A tyrosine sat on a strand of our target, a Thoeris anti-defense 2-like domain-containing protein from Bacteroidota, facing a 66-residue minibinder. Every structure and binding outcome here was computed, not measured.

The target was: MDKNNLTLGEAVTALKEGLRVRRSSWSGDKKFVFRQVPAEIPAEVVPKMQSLPQKVKDYFQGTFEDENKQIASIYYRDQLVLVGLSNSITSYSPSVSDTLAIDWEILD

The starting binder was: QEYEAGKMSLEEFEEAYKIFLKDEEKFKEILIEEYGLSEAVVEVIAKNLREGGANQIFLMYQLFFQ

Here is the predicted structure of the unmutated complex.
Amino acid sequence: MDKNNLTLGEAVTALKEGLRVRRSSWSGDKKFVFRQVPAEIPAEVVPKMQSLPQKVKDYFQGTFEDENKQIASIYYRDQLVLVGLSNSITSYSPSVSDTLAIDWEILD
Amino acid sequence: QEYEAGKMSLEEFEEAYKIFLKDEEKFKEILIEEYGLSEAVVEVIAKNLREGGANQIFLMYQLFFQ
């Protein structure tokens, strides 16, 4: 597979394979994007999560107890994630510039 | 709640992931015994790492560690 001078479409193919991608024009403040694959968090462990405010946990608990909804988990769906300065982790959505770019590269 | 659970660094979790790749049961043992995570949480972490590989490291860390 070519690793440099890729389109976004080619970078997305690499993301789906679990590879890290970036634009060669990015300075050090954007390091790479990766695919955060889906995760399921069953109701029994939700109280132990460290990332959710208690009021949000309370909301989910209500949904788990509602017989009409038949929901047993929290579902994190597929996402793209940007790693930046100081190992910051944020969601990634391509800008128009990123979408039309031909300078995508695979770091792996 | 679990003060010890919040003490594991991302670097330590990434090193534990290398152990997971060779011996999933040893990985679970480390998280339970050295870092105080419950068995239920560790089973969820292990399941997601098994299914999603290294791409789950950051999310599992974010969800269960600080």

That tyrosine, target Tyr76, met Leu59 and Leu63 of the binder's fourth helix, while the third helix lay against target Pro42, Val45 and Lys48. Each trial modified the best design so far, the reference, and was compared with it.

The first trial made N55E+F58V+L59Q, and the model said the interface weakened greatly. On helix 4, Asn55 had hydrogen-bonded to target Arg35 and Gln36, Phe58 had covered target Phe34 and Ile89, and Leu59 had met target Gln36 and Tyr76. The variant could not be placed reliably, perhaps because it gave up so much hydrophobic surface.

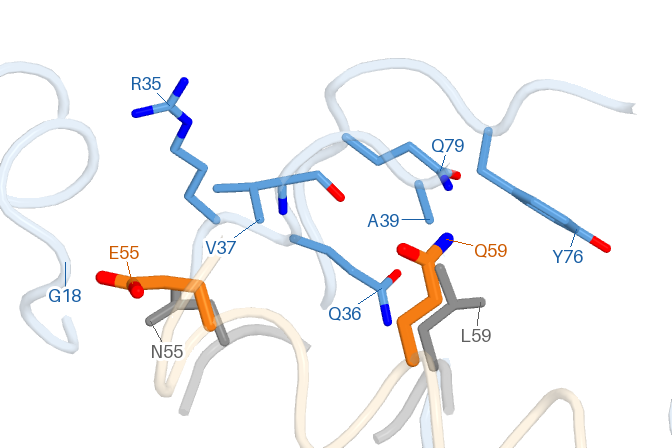
N55E+L59Q near target Arg35, Gln36 and Tyr76, with old side chains gray, new ones orange and target residues blue. Each close-up shows one of several predicted models, with close polar atoms joined by dashes; only those that persist from model to model count as bonds in the text.

Modeling suggested that, upon N55Y+Q56F+L59F, the binder lost much of its affinity. No dependable pose emerged. Binder Gln56 had hydrogen-bonded to target Gln36 and the Pro38 backbone, which a phenylalanine side chain cannot do, and the added rings may have crowded helix 4.

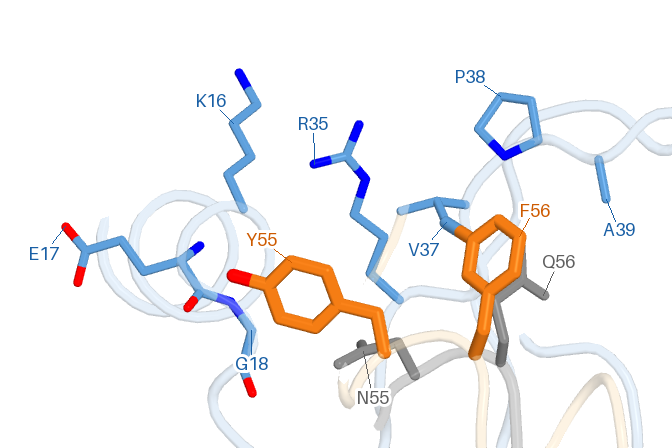
N55Y+Q56F near target Arg35, Val37 and Pro38.

Swapping in L63P was predicted to leave a far weaker binder. Leu63 had nestled against target Ile41, Met49 and Tyr76, bonding backbone to backbone with target Gln50. Proline lacks an amide hydrogen and distorts helices, which probably explains why no clear pose remained.

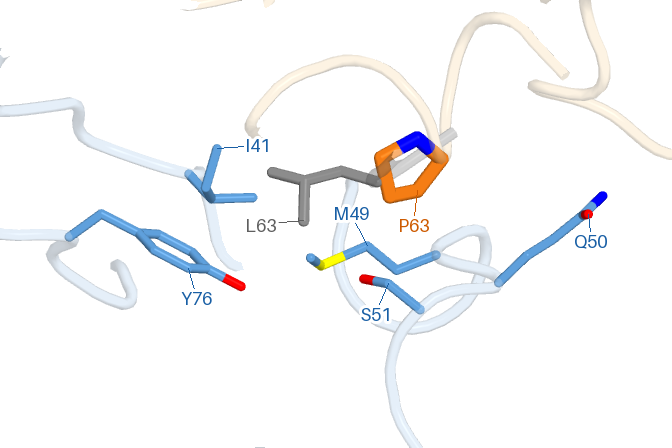
L63P among target Ile41, Met49, Gln50 and Tyr76.

With S38E+A40N+E51K, the model said the interface strengthened. At loop position 38, serine had simply rested against target Lys48, whereas glutamate added a salt bridge. On helix 3, Asn40 hydrogen-bonded to that lysine and pressed on target Val45, which alanine had only grazed. Position 51 made no lasting contact either way. The bonds to lysine were a plausible cause, and all three substitutions entered the reference.

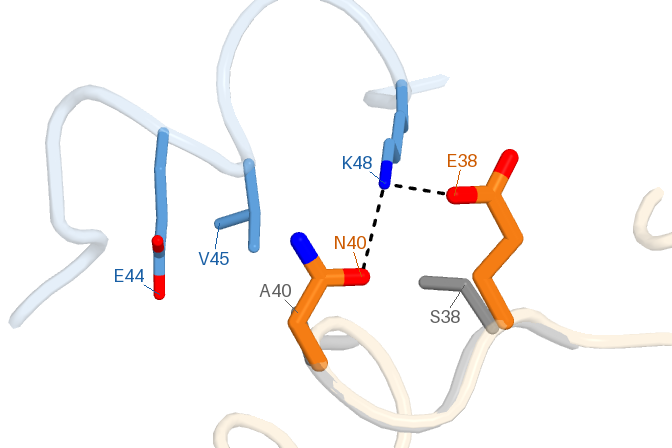
S38E+A40N beside target Glu44, Val45 and Lys48.

Upon Q62E, modeling suggested, the binder roughly retained its affinity. Glutamine and glutamate alike only brushed target Ser51 from helix 4, so the charge apparently had little to act on. The reference kept glutamine.

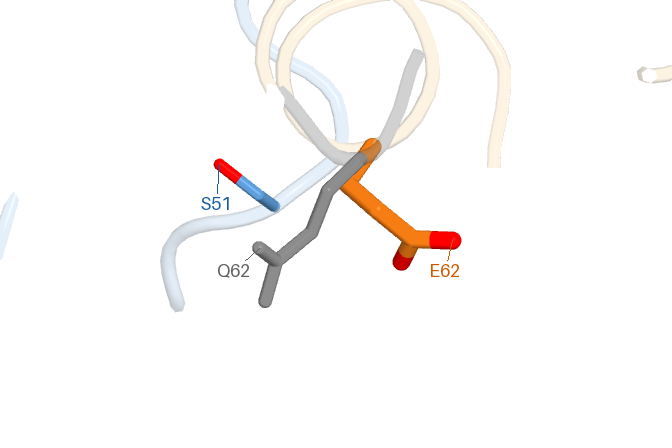
Q62E beside target Ser51.

Swapping in E38K gave a weaker predicted binder. The loop still touched target Lys48, but the salt bridge was gone, and the neighboring positive charges presumably repelled each other.

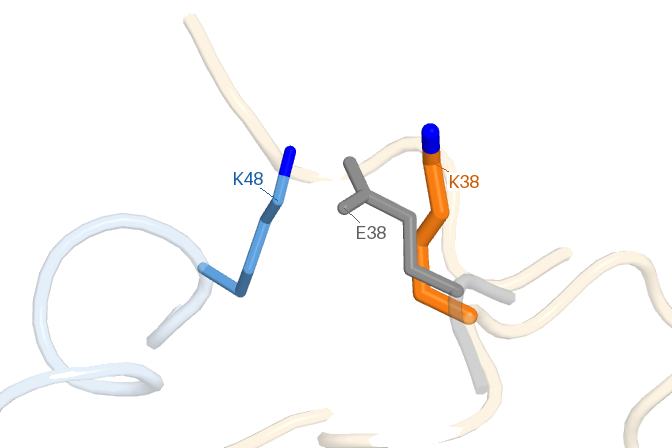
E38K beside target Lys48.

For F58Y, the model said the interface stayed essentially intact. Tyrosine lay against target Phe34 and Ile89 just as phenylalanine had, with no evident benefit from its hydroxyl, and was not adopted.

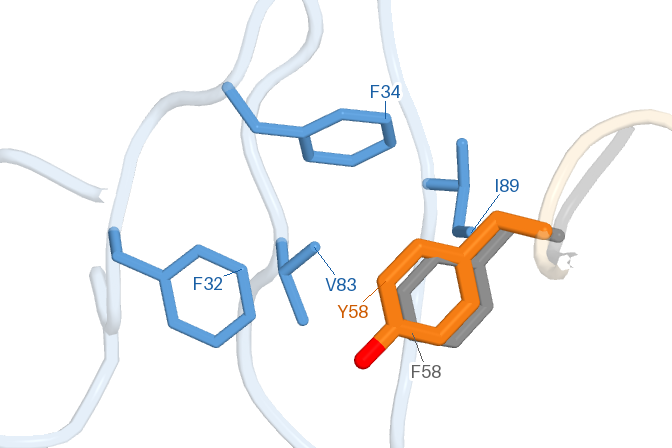
F58Y against target Phe32, Phe34, Val83 and Ile89.

Upon N40H+V41D+Q62T, modeled affinity fell sharply, and the binder's placement became uncertain. Asn40 and Val41 had both engaged target Val45 and Lys48 from helix 3, while Gln62 was peripheral. Aspartate might seem a good partner for that lysine, but burying its charge against valine could be costly, as could losing the asparagine's hydrogen bond.

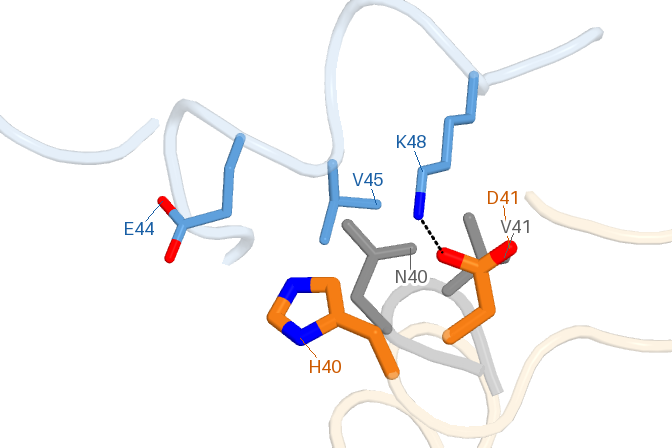
N40H+V41D near target Glu44, Val45 and Lys48.

Swapping in L63W was predicted to make a stronger binder, which became the reference. Tryptophan kept leucine's contacts with target Ile41, Met49 and Tyr76 and its backbone bonds to target Gln50 and Ser51. It also reached target Ala39, suggesting that the larger side chain filled this hydrophobic patch better.

Contacts shifted elsewhere too. Binder Lys51 now bonded to the target's Pro38 backbone, and binder Asn48 let go of target Ala39 and Glu40. Binder Asn55 traded the backbone of target Arg35 for that of Gly18 and leaned on target Arg20.

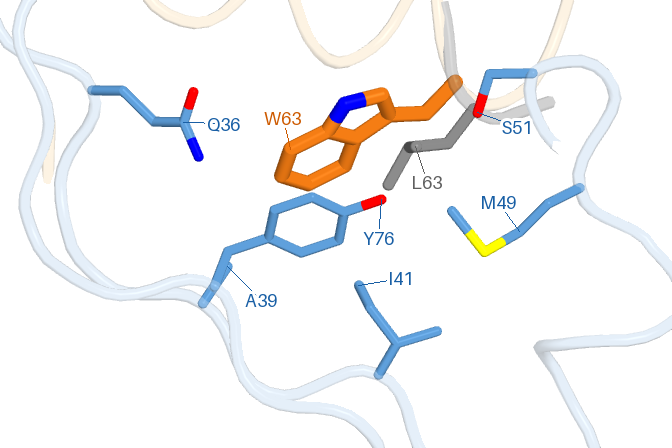
L63W among target Ala39, Ile41, Met49 and Tyr76.

When F58Y was tried on this reference, the model said the interface weakened greatly. Phenylalanine had touched target Phe32, Phe34 and Ile89, but tyrosine held only Ile89. Binder Asn55 also lost target Arg20, and binder Gln56 its bond to the target's Val37 backbone. Perhaps this particular arrangement accommodated the hydroxyl poorly.

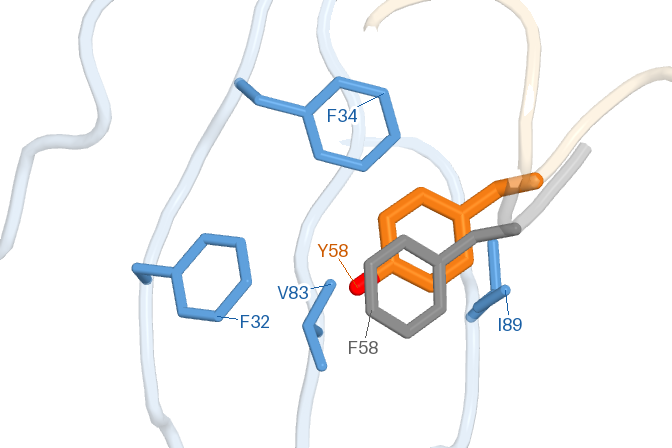
F58Y near target Phe32, Phe34, Val83 and Ile89.

Modeling suggested that, upon E38S, the binder lost a great deal of affinity. Serine hydrogen-bonded to target Lys48 but could not form a salt bridge. Binder Asn48, Lys51 and Asn55 also largely reverted to their earlier contacts, so the charge pair may have helped hold the newer arrangement.

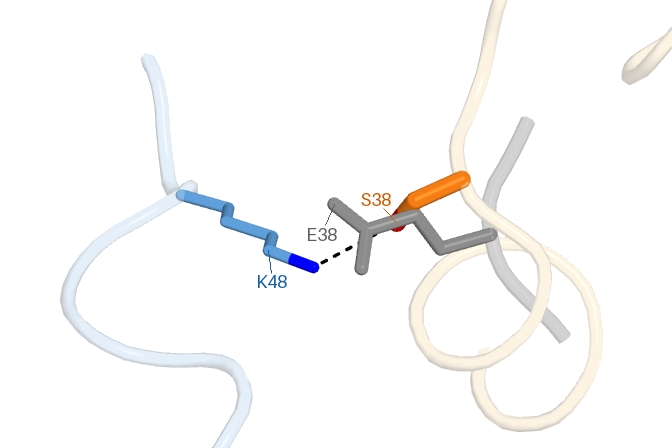
E38S beside target Lys48.

Swapping in E33K+V42T+F65Q left a stronger predicted binder, and all three were carried forward. Positions 33 and 42, on helices 2 and 3, had no persistent target contact before or after, and position 65 on helix 4 only skimmed target Gln50 throughout. The contacts did not explain this gain.

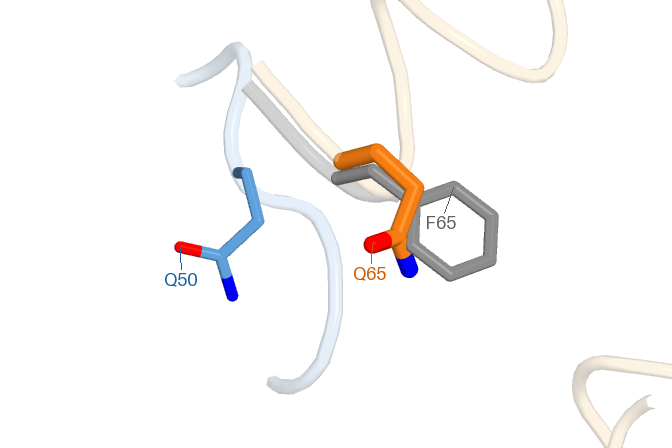
F65Q beside target Gln50.

With N40K+K51Y+N55Y, the model said the interface became far weaker, and it offered no trustworthy pose. The old side chains had hydrogen-bonded to target Lys48 and the backbones of target Pro38 and Gly18, respectively. A lysine facing a lysine, and bulky rings at those backbone sites, could each have hurt.

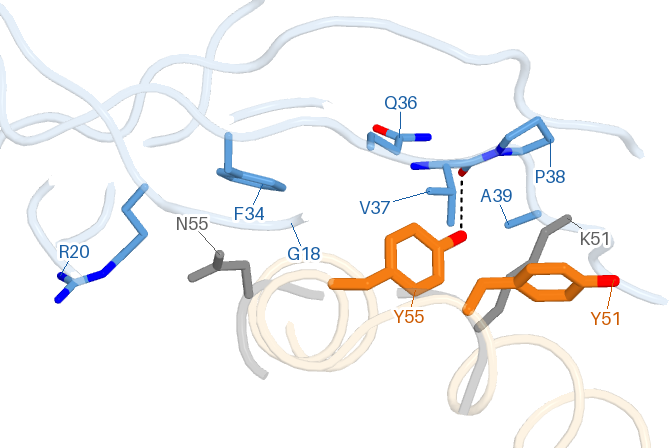
K51Y+N55Y near target Gly18, Arg20, Val37 and Pro38.

Upon V44P+N55I+Q65R, computed affinity dropped steeply, with no settled binding mode. Val44 had rested on target Pro42 and Val45, and proline may have bent helix 3 there. Isoleucine could not reproduce Asn55's side-chain bond to target Gly18, while Gln65 had little contact to lose.

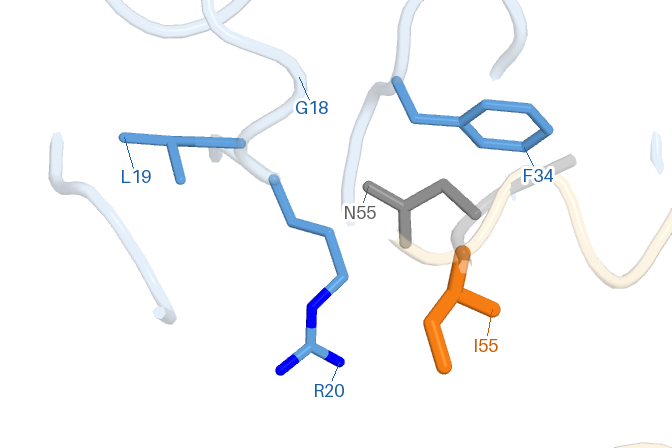
N55I, overlaid on the reference pose, near target Gly18, Arg20 and Phe34.

Swapping in N48V+Q56Y+F64L was predicted to leave a much weaker binder, and its position was unresolved. Binder Asn48 had been marginal by then, but Gln56 had bonded to the backbones of target Arg35 and Val37, and Phe64 had covered target Val45 and Met49. Losing that glutamine or that ring seemed the likelier cause.

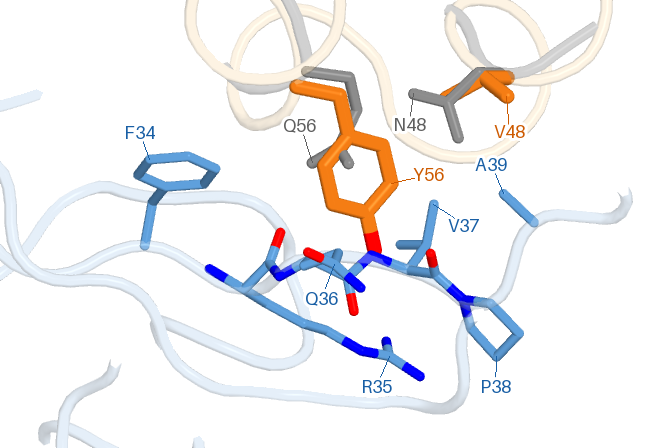
N48V+Q56Y, overlaid on the reference pose, near target Arg35, Val37 and Ala39.

For G52L+Q56M+Q62I, the model said the interface weakened severely, and it could not seat the binder convincingly. Gly52 on helix 3 had lain just within reach of target Val37, perhaps leaving no room for leucine. Methionine lacked Gln56's hydrogen-bonding amide, and branched isoleucine may have disturbed Gln62's contact with target Ile89.

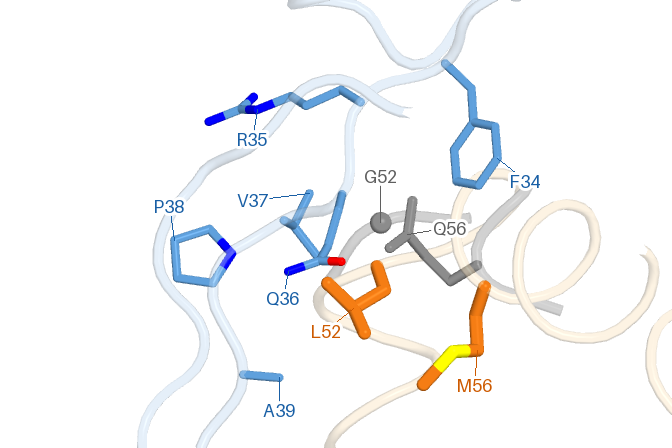
G52L+Q56M, overlaid on the reference pose, near target Arg35 and Val37.

Upon F58Y in the current reference, modeling suggested that affinity stayed about the same. Both rings contacted target Phe32, Phe34, Val83 and Ile89, so tolerance of the hydroxyl apparently depended on the surrounding design. The reference was unchanged.

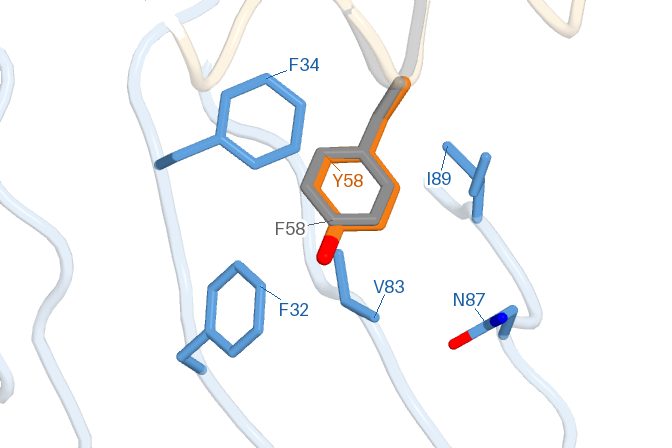
F58Y against target Phe32, Phe34, Val83 and Ile89.

Swapping in E14Q+F58Y+Y61H gave a stronger predicted binder and a new reference. Tyr58 kept phenylalanine's partners, while position 14 on helix 1 and position 61 on helix 4 made no stable target contact in either form. The contacts offered no explanation, and F58Y alone had just been neutral, so the gain belonged to the combination.

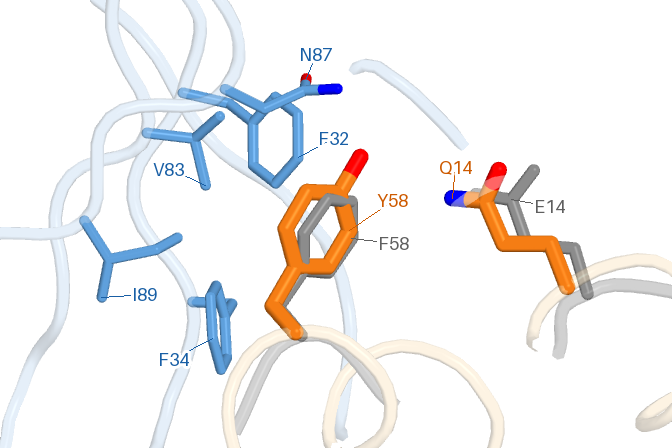
E14Q+F58Y with target Phe32, Phe34, Asn87 and Ile89.

With F64I, the model said the interface weakened drastically. Binder Phe64 had lain across target Val45 and Met49 from helix 4, and with isoleucine there the binder found no reliable placement. Both side chains are hydrophobic, so the ring's size or flat shape probably mattered. The reference kept phenylalanine.

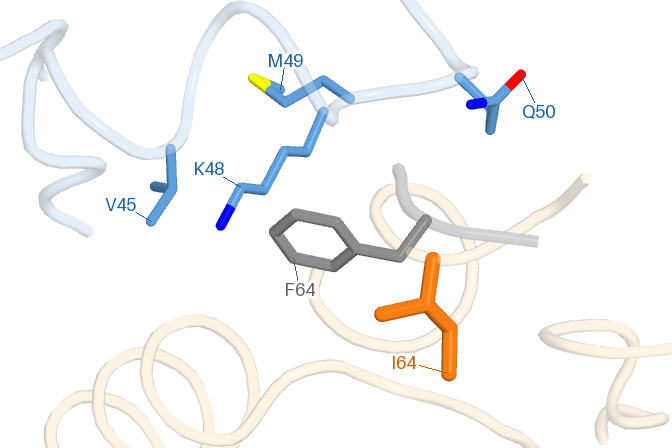
F64I near target Val45, Lys48, Met49 and Gln50.

That reference finished as the best design overall, predicted to bind far better than the start, with a confidently modeled interface. It carried E14Q+E33K+S38E+A40N+V42T+E51K+F58Y+Y61H+L63W+F65Q.

Its sequence was: QEYEAGKMSLEEFQEAYKIFLKDEEKFKEILIKEYGLEENVTEVIAKNLRKGGANQIYLMHQWFQQ

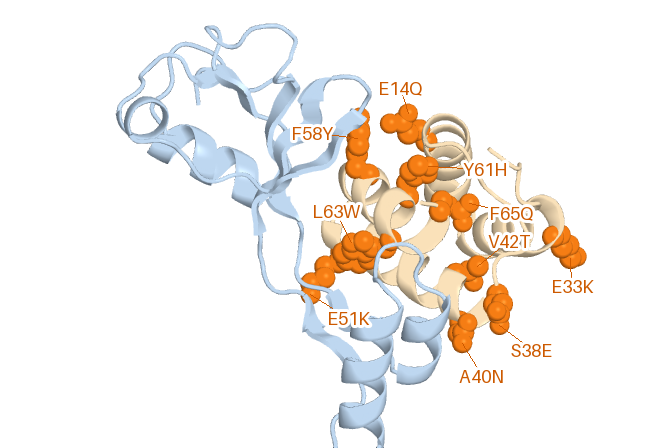
The final complex, with the target pale blue, the binder pale orange and the side chains that differ from the start as orange spheres.

So what did this target want from a binder? On helix 4, the predictions favored tryptophan at 63 against target Ala39, Ile41, Met49 and Tyr76, and phenylalanine at 64 over target Val45 and Met49. Beside Leu59, an aromatic ring at 58 covered the patch around target Phe34 and Ile89, though tyrosine suited only some designs. Opposite target Lys48, they favored glutamate at 38, supported by a hydrogen-bonding Asn40 and compact valines at 41 and 44. Binder Lys51, Asn55 and Gln56 supplied polar groups for the target's backbone, although none was tested alone.

The predictions argued against proline at 63, isoleucine at 64, and giving up the negative charge at 38. More tentatively, since these came in combinations, they also disfavored proline at 44, aspartate at 41, and aromatic or hydrophobic replacements for the amides at 55 and 56.